# Side-chain recognition between a minibinder and LptA

The target is the lipopolysaccharide export system protein LptA from Psychromonas.

Target sequence: MKKIKIGLISSALLFSLSAWALESDYVKPIHVSSISQHAKMKNNSITFVDDVLLTQGSIIIKADKLIVTRTAQPNHEQMLAKGNVATFYQTQEDGRPFNAQANSIHYDVAKSKITLTGNAQVKQLDSRINGAKIIYYLNTEELIVMSDKNNEKRVKTVFLPAQFEKNNNKPNSTKEK

Starting binder sequence: SIEEEFDRFLEESDLSEEAKEVFRKAKDEFSEEQLDELRRIFEETRGGRPGVGYLALFLFLYGPDDALMQLLEALQ

Predicted structure:
């Protein structure tokens, strides 16, 4: 019998009870909080510091610093979270937790694209993937892993084991290298 | 109503009168969905914790630029 852990992180309980309310996270409002209430605006950027928390639906980003840059187009914001380390969490569409960490987490809102740089690591279920740079697409849940800054295109699309086990008799054809 | 809930949570918030006035003046610039989101932000700040980061980001993304500048000035 699994006991739901009671705490202020009750989003796991809410999401398990209302899975149908999970429209894609990337279309939901973005909330930011931090211990420091000092926000600094410069040009088209605003910076938050000290134990910064960003949420968007089930997405949780924790960092020491968050820089949000707006563009001339609405909903095309760029968000850069920095920490030692910054962390990313999401409950994916099938209910599985997705955990990642890096020194920098960049979120391109328009492209629904998360880029993890500096000691990047992704963890999901039994899988752990490390790289110098990891790209995660929120809309397709696809990962691209780059293990060396000099070989930024050495790694193709990486499939997590649970996605692969959906076709356990038939691995993807023509995957080379 | 959503406007009545917004007004109630704004006035019950721990914001200074200068900061409240920023939101009173900007109220008509927001959709009902945006007003409900601001109400949630004000609700989260009622416990004495500063919610200024949320408010500043909200005005930065969705509000008029003069409202953000007025908020930042009111907090100095």
């Amino acid at each position: 019998m699994k006991k739901i852990k009671i705490g202020l992180i009750s989003s796991a309980l809410l999401f398990s009870l209302s899975a149908w309310a999970l429209e894609s996270d990337y279309v939901k409002p973005i909330h930011v909080s931090s211990i420091s209430q000092h926000a600094k605006m410069k040009n088209n950027s605003i910076t938050f510091v000290d134990d910064v928390l960003l949420t968007q639906g089930s997405i949780i980003i924790k960092a020491d610093k968050l820089i949000v840059t707006r563009t001339a187009q609405p909903n095309h914001e760029q968000m850069l979270a920095k920490g030692n380390v910054a962390t990313f969490y999401q409950t994916q569409e099938d209910g599985r937790p997705f955990n990642a960490q890096a020194n920098s987490i960049h979120y391109d809102v328009a492209k629904s694209k998360i880029t993890l740089t500096g000691n990047a690591q992704v963890k999901q279920l039994d899988s752990r993937i490390n790289g110098a740079k990891i790209i995660y697409y929120l809309n397709t849940e696809e990962l691209i892993v780059m293990s060396d800054k000099n070989n930024e295109k050495r790694v193709k699309t990486v499939f997590l084991p649970a996605q692969f086990e959906k076709n356990n008799n038939k691995p993807n054809s023509t995957k080379e290298k | 109503s959503i406007e009545e809930e917004f007004d109630r949570f704004l006035e019950e918030s721990d914001l200074s009168e200068e900061a409240k006035e920023v939101f009173r003046k900007a109220k008509d610039e927001f959709s009902e969905e945006q007003l409900d989101e601001l109400r949630r932000i004000f609700e989260e700040t009622r416990g004495g914790r500063p919610g200024v980061g949320y408010l500043a980001l909200f005005l930065f993304l969705y509000g008029p630029d003069d409202a953000l500048m007025q908020l930042l000035e009111a907090l100095q």

All structures and effects described here are predictions from a structural model, plausible but unverified by measurement.

## Helix 4 of the binder

In terms of predicted binding, Y54D makes the binder far superior to the starting design. Binder Y54, in helix 4, lies against target H31, V32 and S33 and shares a main-chain hydrogen bond with V32. Aspartate keeps that bond and the H31 contact, and adds a second bond to the V32 backbone, which may suit an exposed strand edge. The pose also shifts, with binder E44 replacing E37 as the hydrogen-bond partner of H31. This mutant becomes the reference, the best design so far and the basis for further replacements.

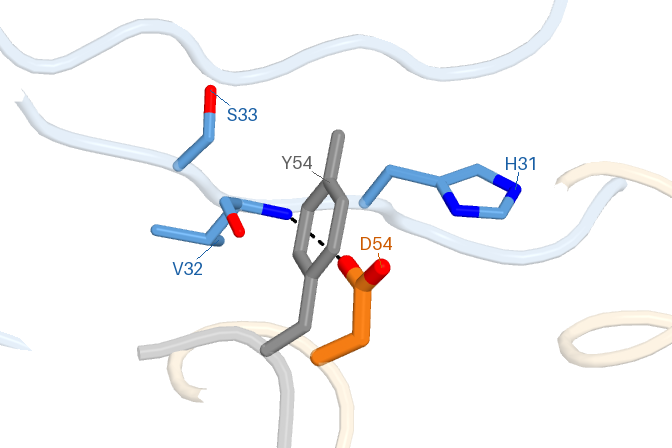
Y54D beside target H31, V32 and S33, with the old side chain gray, the new one orange and target residues blue. Each close-up shows one of several predicted models, with close polar atoms joined by dashes; the text goes by what most predictions agree on, which may be fewer bonds.

Under D54L/F60Y, the computed affinity moves sharply downward. In the reference, binder D54 bonds to target V32, while F60 rests on a patch that includes target I46, V68 and R70. Leucine cannot form side-chain hydrogen bonds, and tyrosine adds a hydroxyl to the ring. The mutant has no reliable pose, so neither change can be singled out.

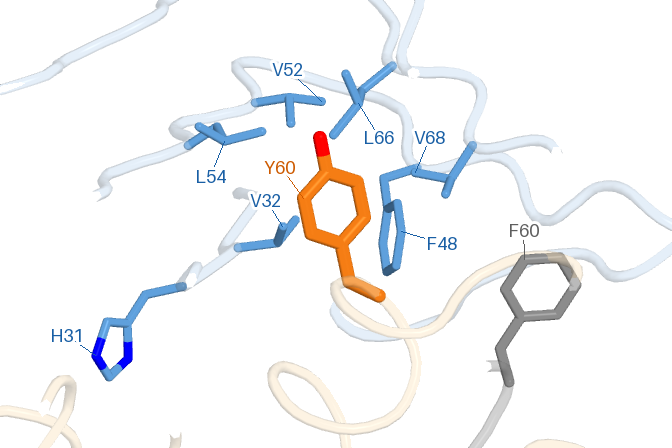
F60Y laid onto the earlier pose, with target H31, V32, F48, V52, L54, L66 and V68.

In this binder, V52N greatly boosts predicted binding. Binder V52 only grazes target Q37, and asparagine makes no lasting contact with the target. A polar group may be more comfortable at this spot, but the contacts do not explain the gain. The mutant is the new reference.

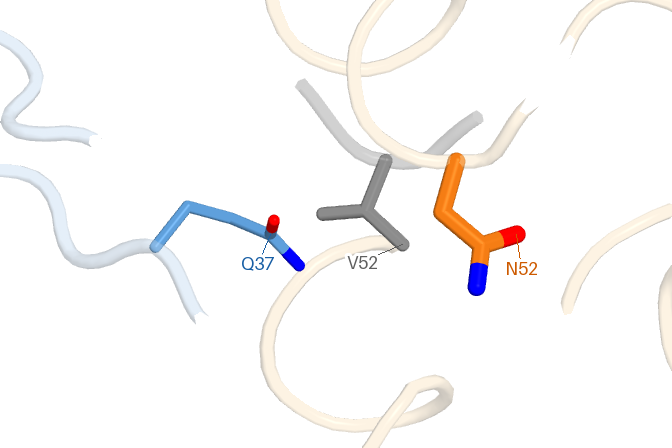
V52N near target Q37.

Comparing F60Q with the reference, the modelled advantage lies heavily with the reference. Binder F60 covers target N44, S45, I46, V68 and R70, and its backbone bonds to R70. Glutamine turns up in a different pose, bonding to target S33 and the D51 backbone and touching L53. The ring probably helps seat the binder by covering nonpolar surface.

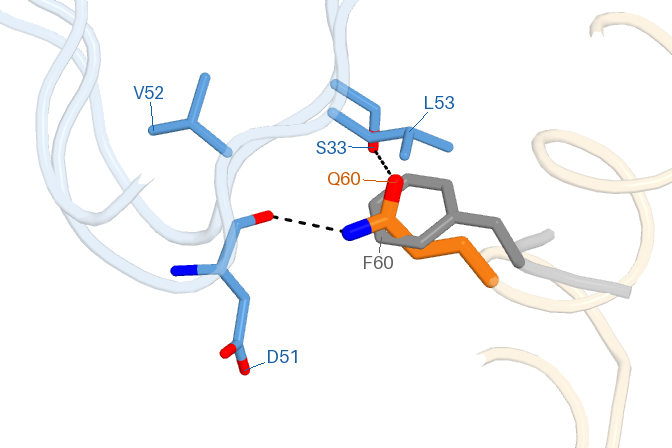
F60Q, with the old binder laid onto the new pose, beside target S33, D51, V52 and L53.

After P50E/D54R, the binder is predicted to bind tighter. Binder P50 has no stable target contact, whereas glutamate leans on target S33. Arginine at 54 keeps the main-chain bond to V32 and hydrogen-bonds to H31, which binder I41 and E44 release. Binder R49 also gains a salt bridge to target D51. The credit cannot be divided between the two replacements, and both pass into the reference.

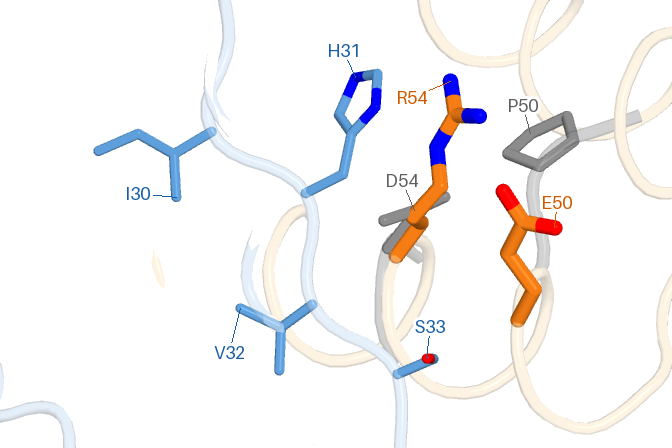
P50E/D54R with target I30, H31, V32 and S33.

For predicted binding to the target, R54Y/F58Y leaves the binder inferior to the reference. Tyrosine at binder position 54 reproduces the arginine's contacts with target H31 and V32, and neither ring at 58 engages the target steadily. Lost charge or an effect within the binder could matter, but the contacts offer no explanation.

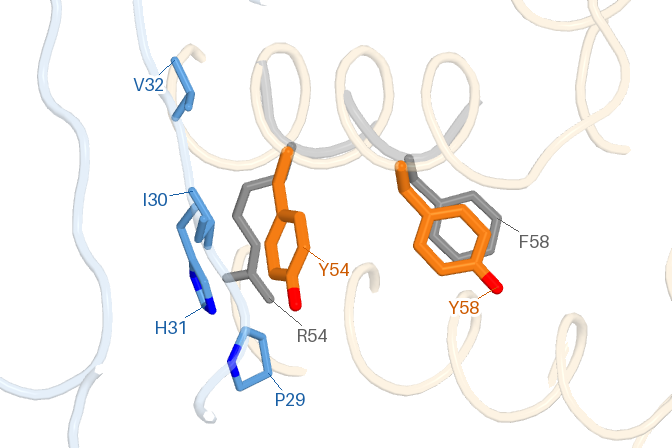
R54Y/F58Y with target P29, I30, H31 and V32.

## The surface around target S33

With E50F, the expected affinity falls. Binder E50 rests on target S33, but phenylalanine hardly reaches it, and the salt bridge from binder R49 to target D51 disappears. A large nonpolar ring seems to gain little beside this small polar residue.

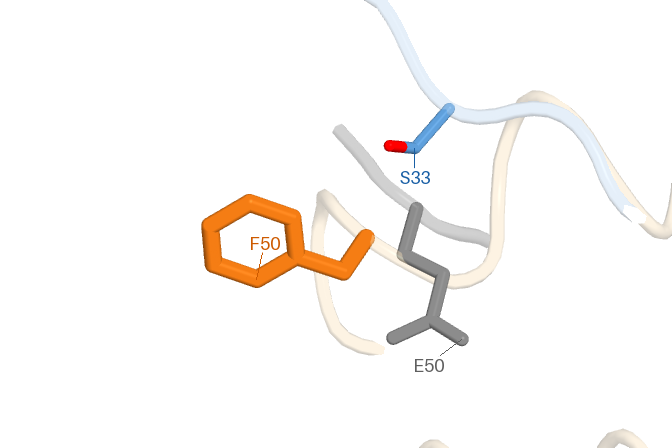
E50F beside target S33.

G53E/R54K strongly reduces the modelled binding of this binder. Binder G53 lies lightly against target V32, S33, Q37 and F48. Glutamate makes fuller contact and hydrogen-bonds to target S34, but the pose shifts. Lysine at 54 still touches H31 yet loses the bonds to H31 and V32; the R49 bridge and two contacts with target M41 also go. The added bulk may displace the helix, although the lysine could share the blame.

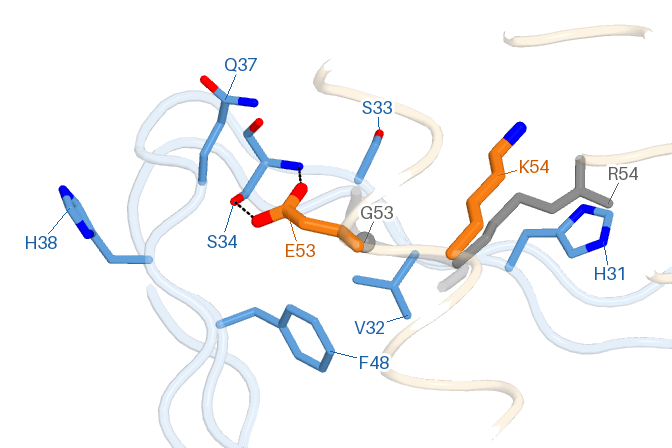
G53E/R54K with target H31, V32, S33, S34, Q37, H38 and F48.

Between E50N and the reference, predicted binding favors the reference. Asparagine, shorter than glutamate and uncharged, merely brushes target S33, and binder R49 again loses target D51. Polarity alone appears insufficient: the reach or charge of E50 may help position the neighboring arginine.

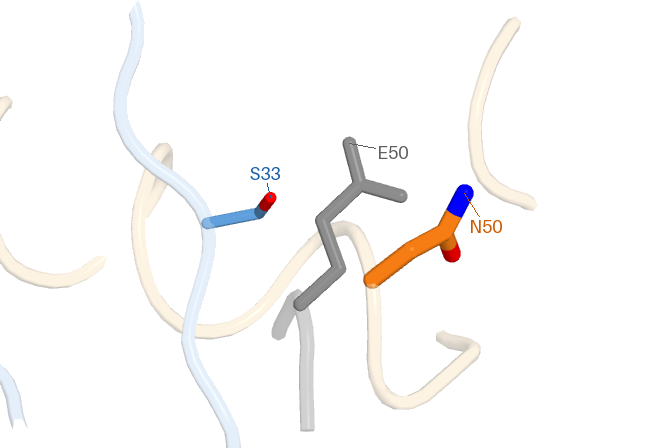
E50N beside target S33.

Following G53A/A56M, the binder is expected to bind much more loosely. Both original residues are small and only skim the target. Alanine at 53 now presses on target S33 and F48, and methionine at 56 on Q37 and I46. Binder E37 picks up target P29 and H31, but R49 loses its bridge and binder L72 leaves target H38. This face of the helix may have little spare room, though neither replacement is tested alone.

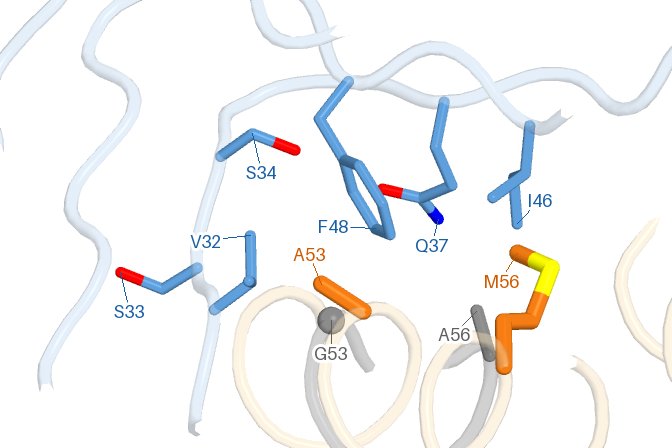
G53A/A56M with target V32, S33, S34, Q37, I46 and F48.

## Contacts near target V68 and H31

As a partner for the target, the L61F mutant is predicted to be inferior to the reference. Binder L61 touches target E77, and phenylalanine extends the contact to V68 and M79. The wider contact does not account for the decline; perhaps the rigid ring fits less comfortably than leucine.

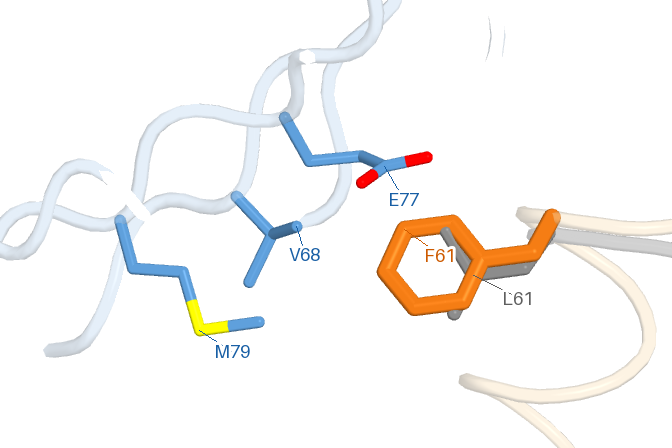
L61F with target V68, E77 and M79.

Under R54Q, the computed affinity moves downward. Glutamine still lies against target H31 and keeps the main-chain bond to V32, but no longer hydrogen-bonds to H31, which binder E37 does instead. The R49 bridge to target D51 is lost too. Arginine's length and charge probably support this arrangement, though its H31 bond is no guarantee of success, since R54Y/F58Y also has one.

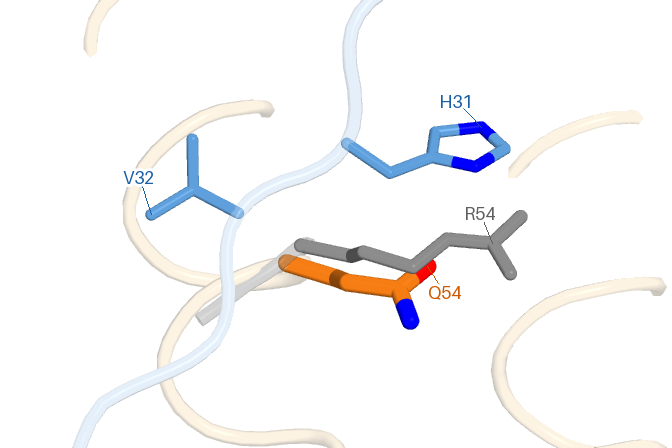
R54Q with target H31 and V32.

In this binder, R54N/F60L is predicted to reduce binding severely. Asparagine at 54 trades the hydrogen bond to target H31 for another to the V32 backbone. Leucine at 60 keeps most of the ring's contacts but misses target N44. The R49 bridge and the contact of binder D65 with target M41 also vanish. Both side chains are shorter, and either could be responsible.

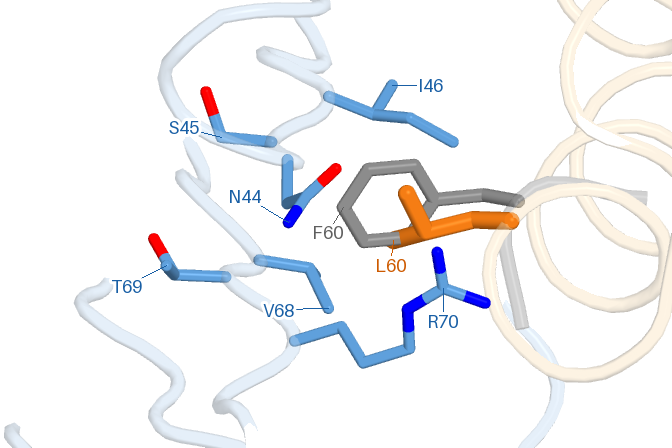
F60L with target N44, S45, I46, V68, T69 and R70.

## The patch facing binder position 60

When F60Q is set against the present reference, the reference holds a large predicted advantage. As in the earlier background, glutamine abandons the patch around target I46 and V68 and appears in another pose, at target D51 and L53. The repetition strengthens the inference that F60 fixes where the binder sits.

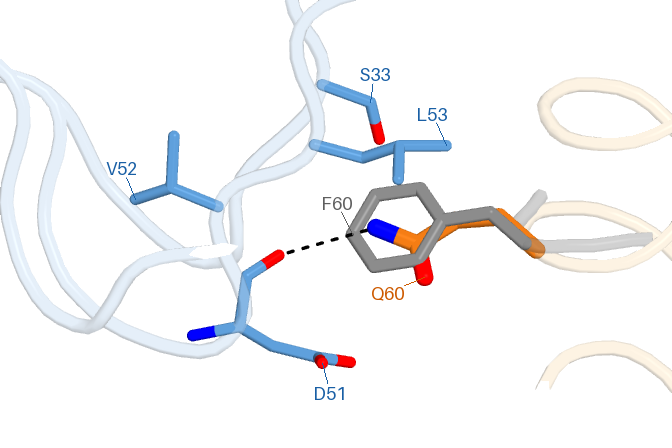
F60Q, with the old binder laid onto the new pose, near target S33, D51, V52 and L53.

After E50T/F60Y, the binder is expected to bind far more loosely. Tyrosine keeps the contacts of binder F60 and adds hydrogen bonds to the backbone of target N44, V68 and R70. Threonine at 50 scarcely meets target S33, and the R49 bridge is lost. The new bonds may not repay the cost of burying a hydroxyl, but other replacements of E50 lower predicted binding by themselves, so tyrosine's share is uncertain.

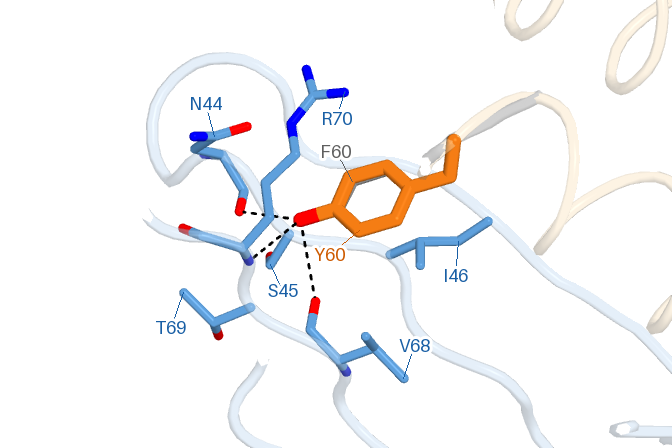
F60Y against target N44, S45, I46, V68, T69 and R70.

In terms of modelled binding to the target, F60A makes the binder far inferior to the reference. Alanine leaves only a methyl group where the ring spanned target N44, S45, I46, V68 and R70, and no dependable pose emerges. This again suggests an anchoring role for F60.

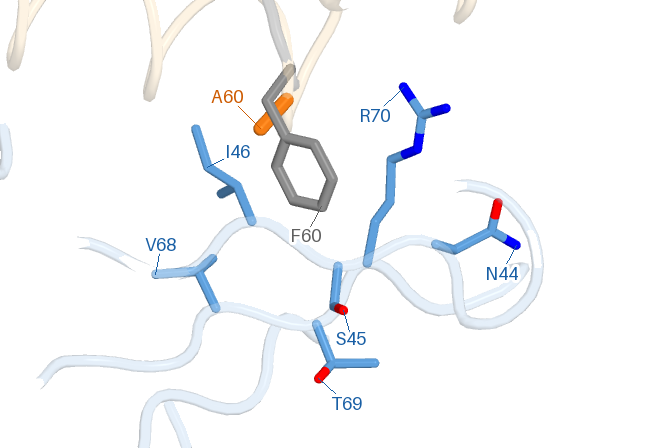
F60A with target N44, S45, I46, V68, T69 and R70.

## What LptA asks of a binder

The best design carries P50E/V52N/Y54R relative to the start. Its interface is modelled with confidence, and its predicted binding is far better.

Final binder sequence: SIEEEFDRFLEESDLSEEAKEVFRKAKDEFSEEQLDELRRIFEETRGGREGNGRLALFLFLYGPDDALMQLLEALQ

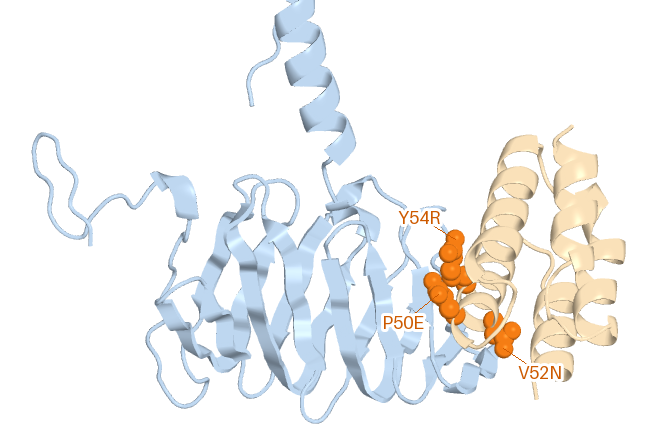
The final complex, with the target pale blue, the binder pale orange and the side chains that differ from the start as orange spheres.

The predictions favor phenylalanine at binder position 60, against target I46, V68 and R70, with leucine beside it at 61. At the strand edge they favor R54, bonding to target H31 and, through its main chain, to V32. Nearby they prefer E50 on target S33, accompanied by the salt bridge from binder R49 to target D51. Asparagine is preferred to valine at binder position 52, for reasons that remain unclear.

Other contacts are never varied directly. Binder L57 lies on target V32, F48 and V68. In helix 5, D65 forms a salt bridge with target R70 and joins L68 and M69 on target M41, while L72 meets target Q37, H38 and A39.

The predictions argue against shrinking F60 or making it polar, against giving up E50 or R54 and, on the evidence of double mutants only, against enlarging G53 and A56. Extra contacts are a poor guide here, since several mutants gain them while their predicted binding falls.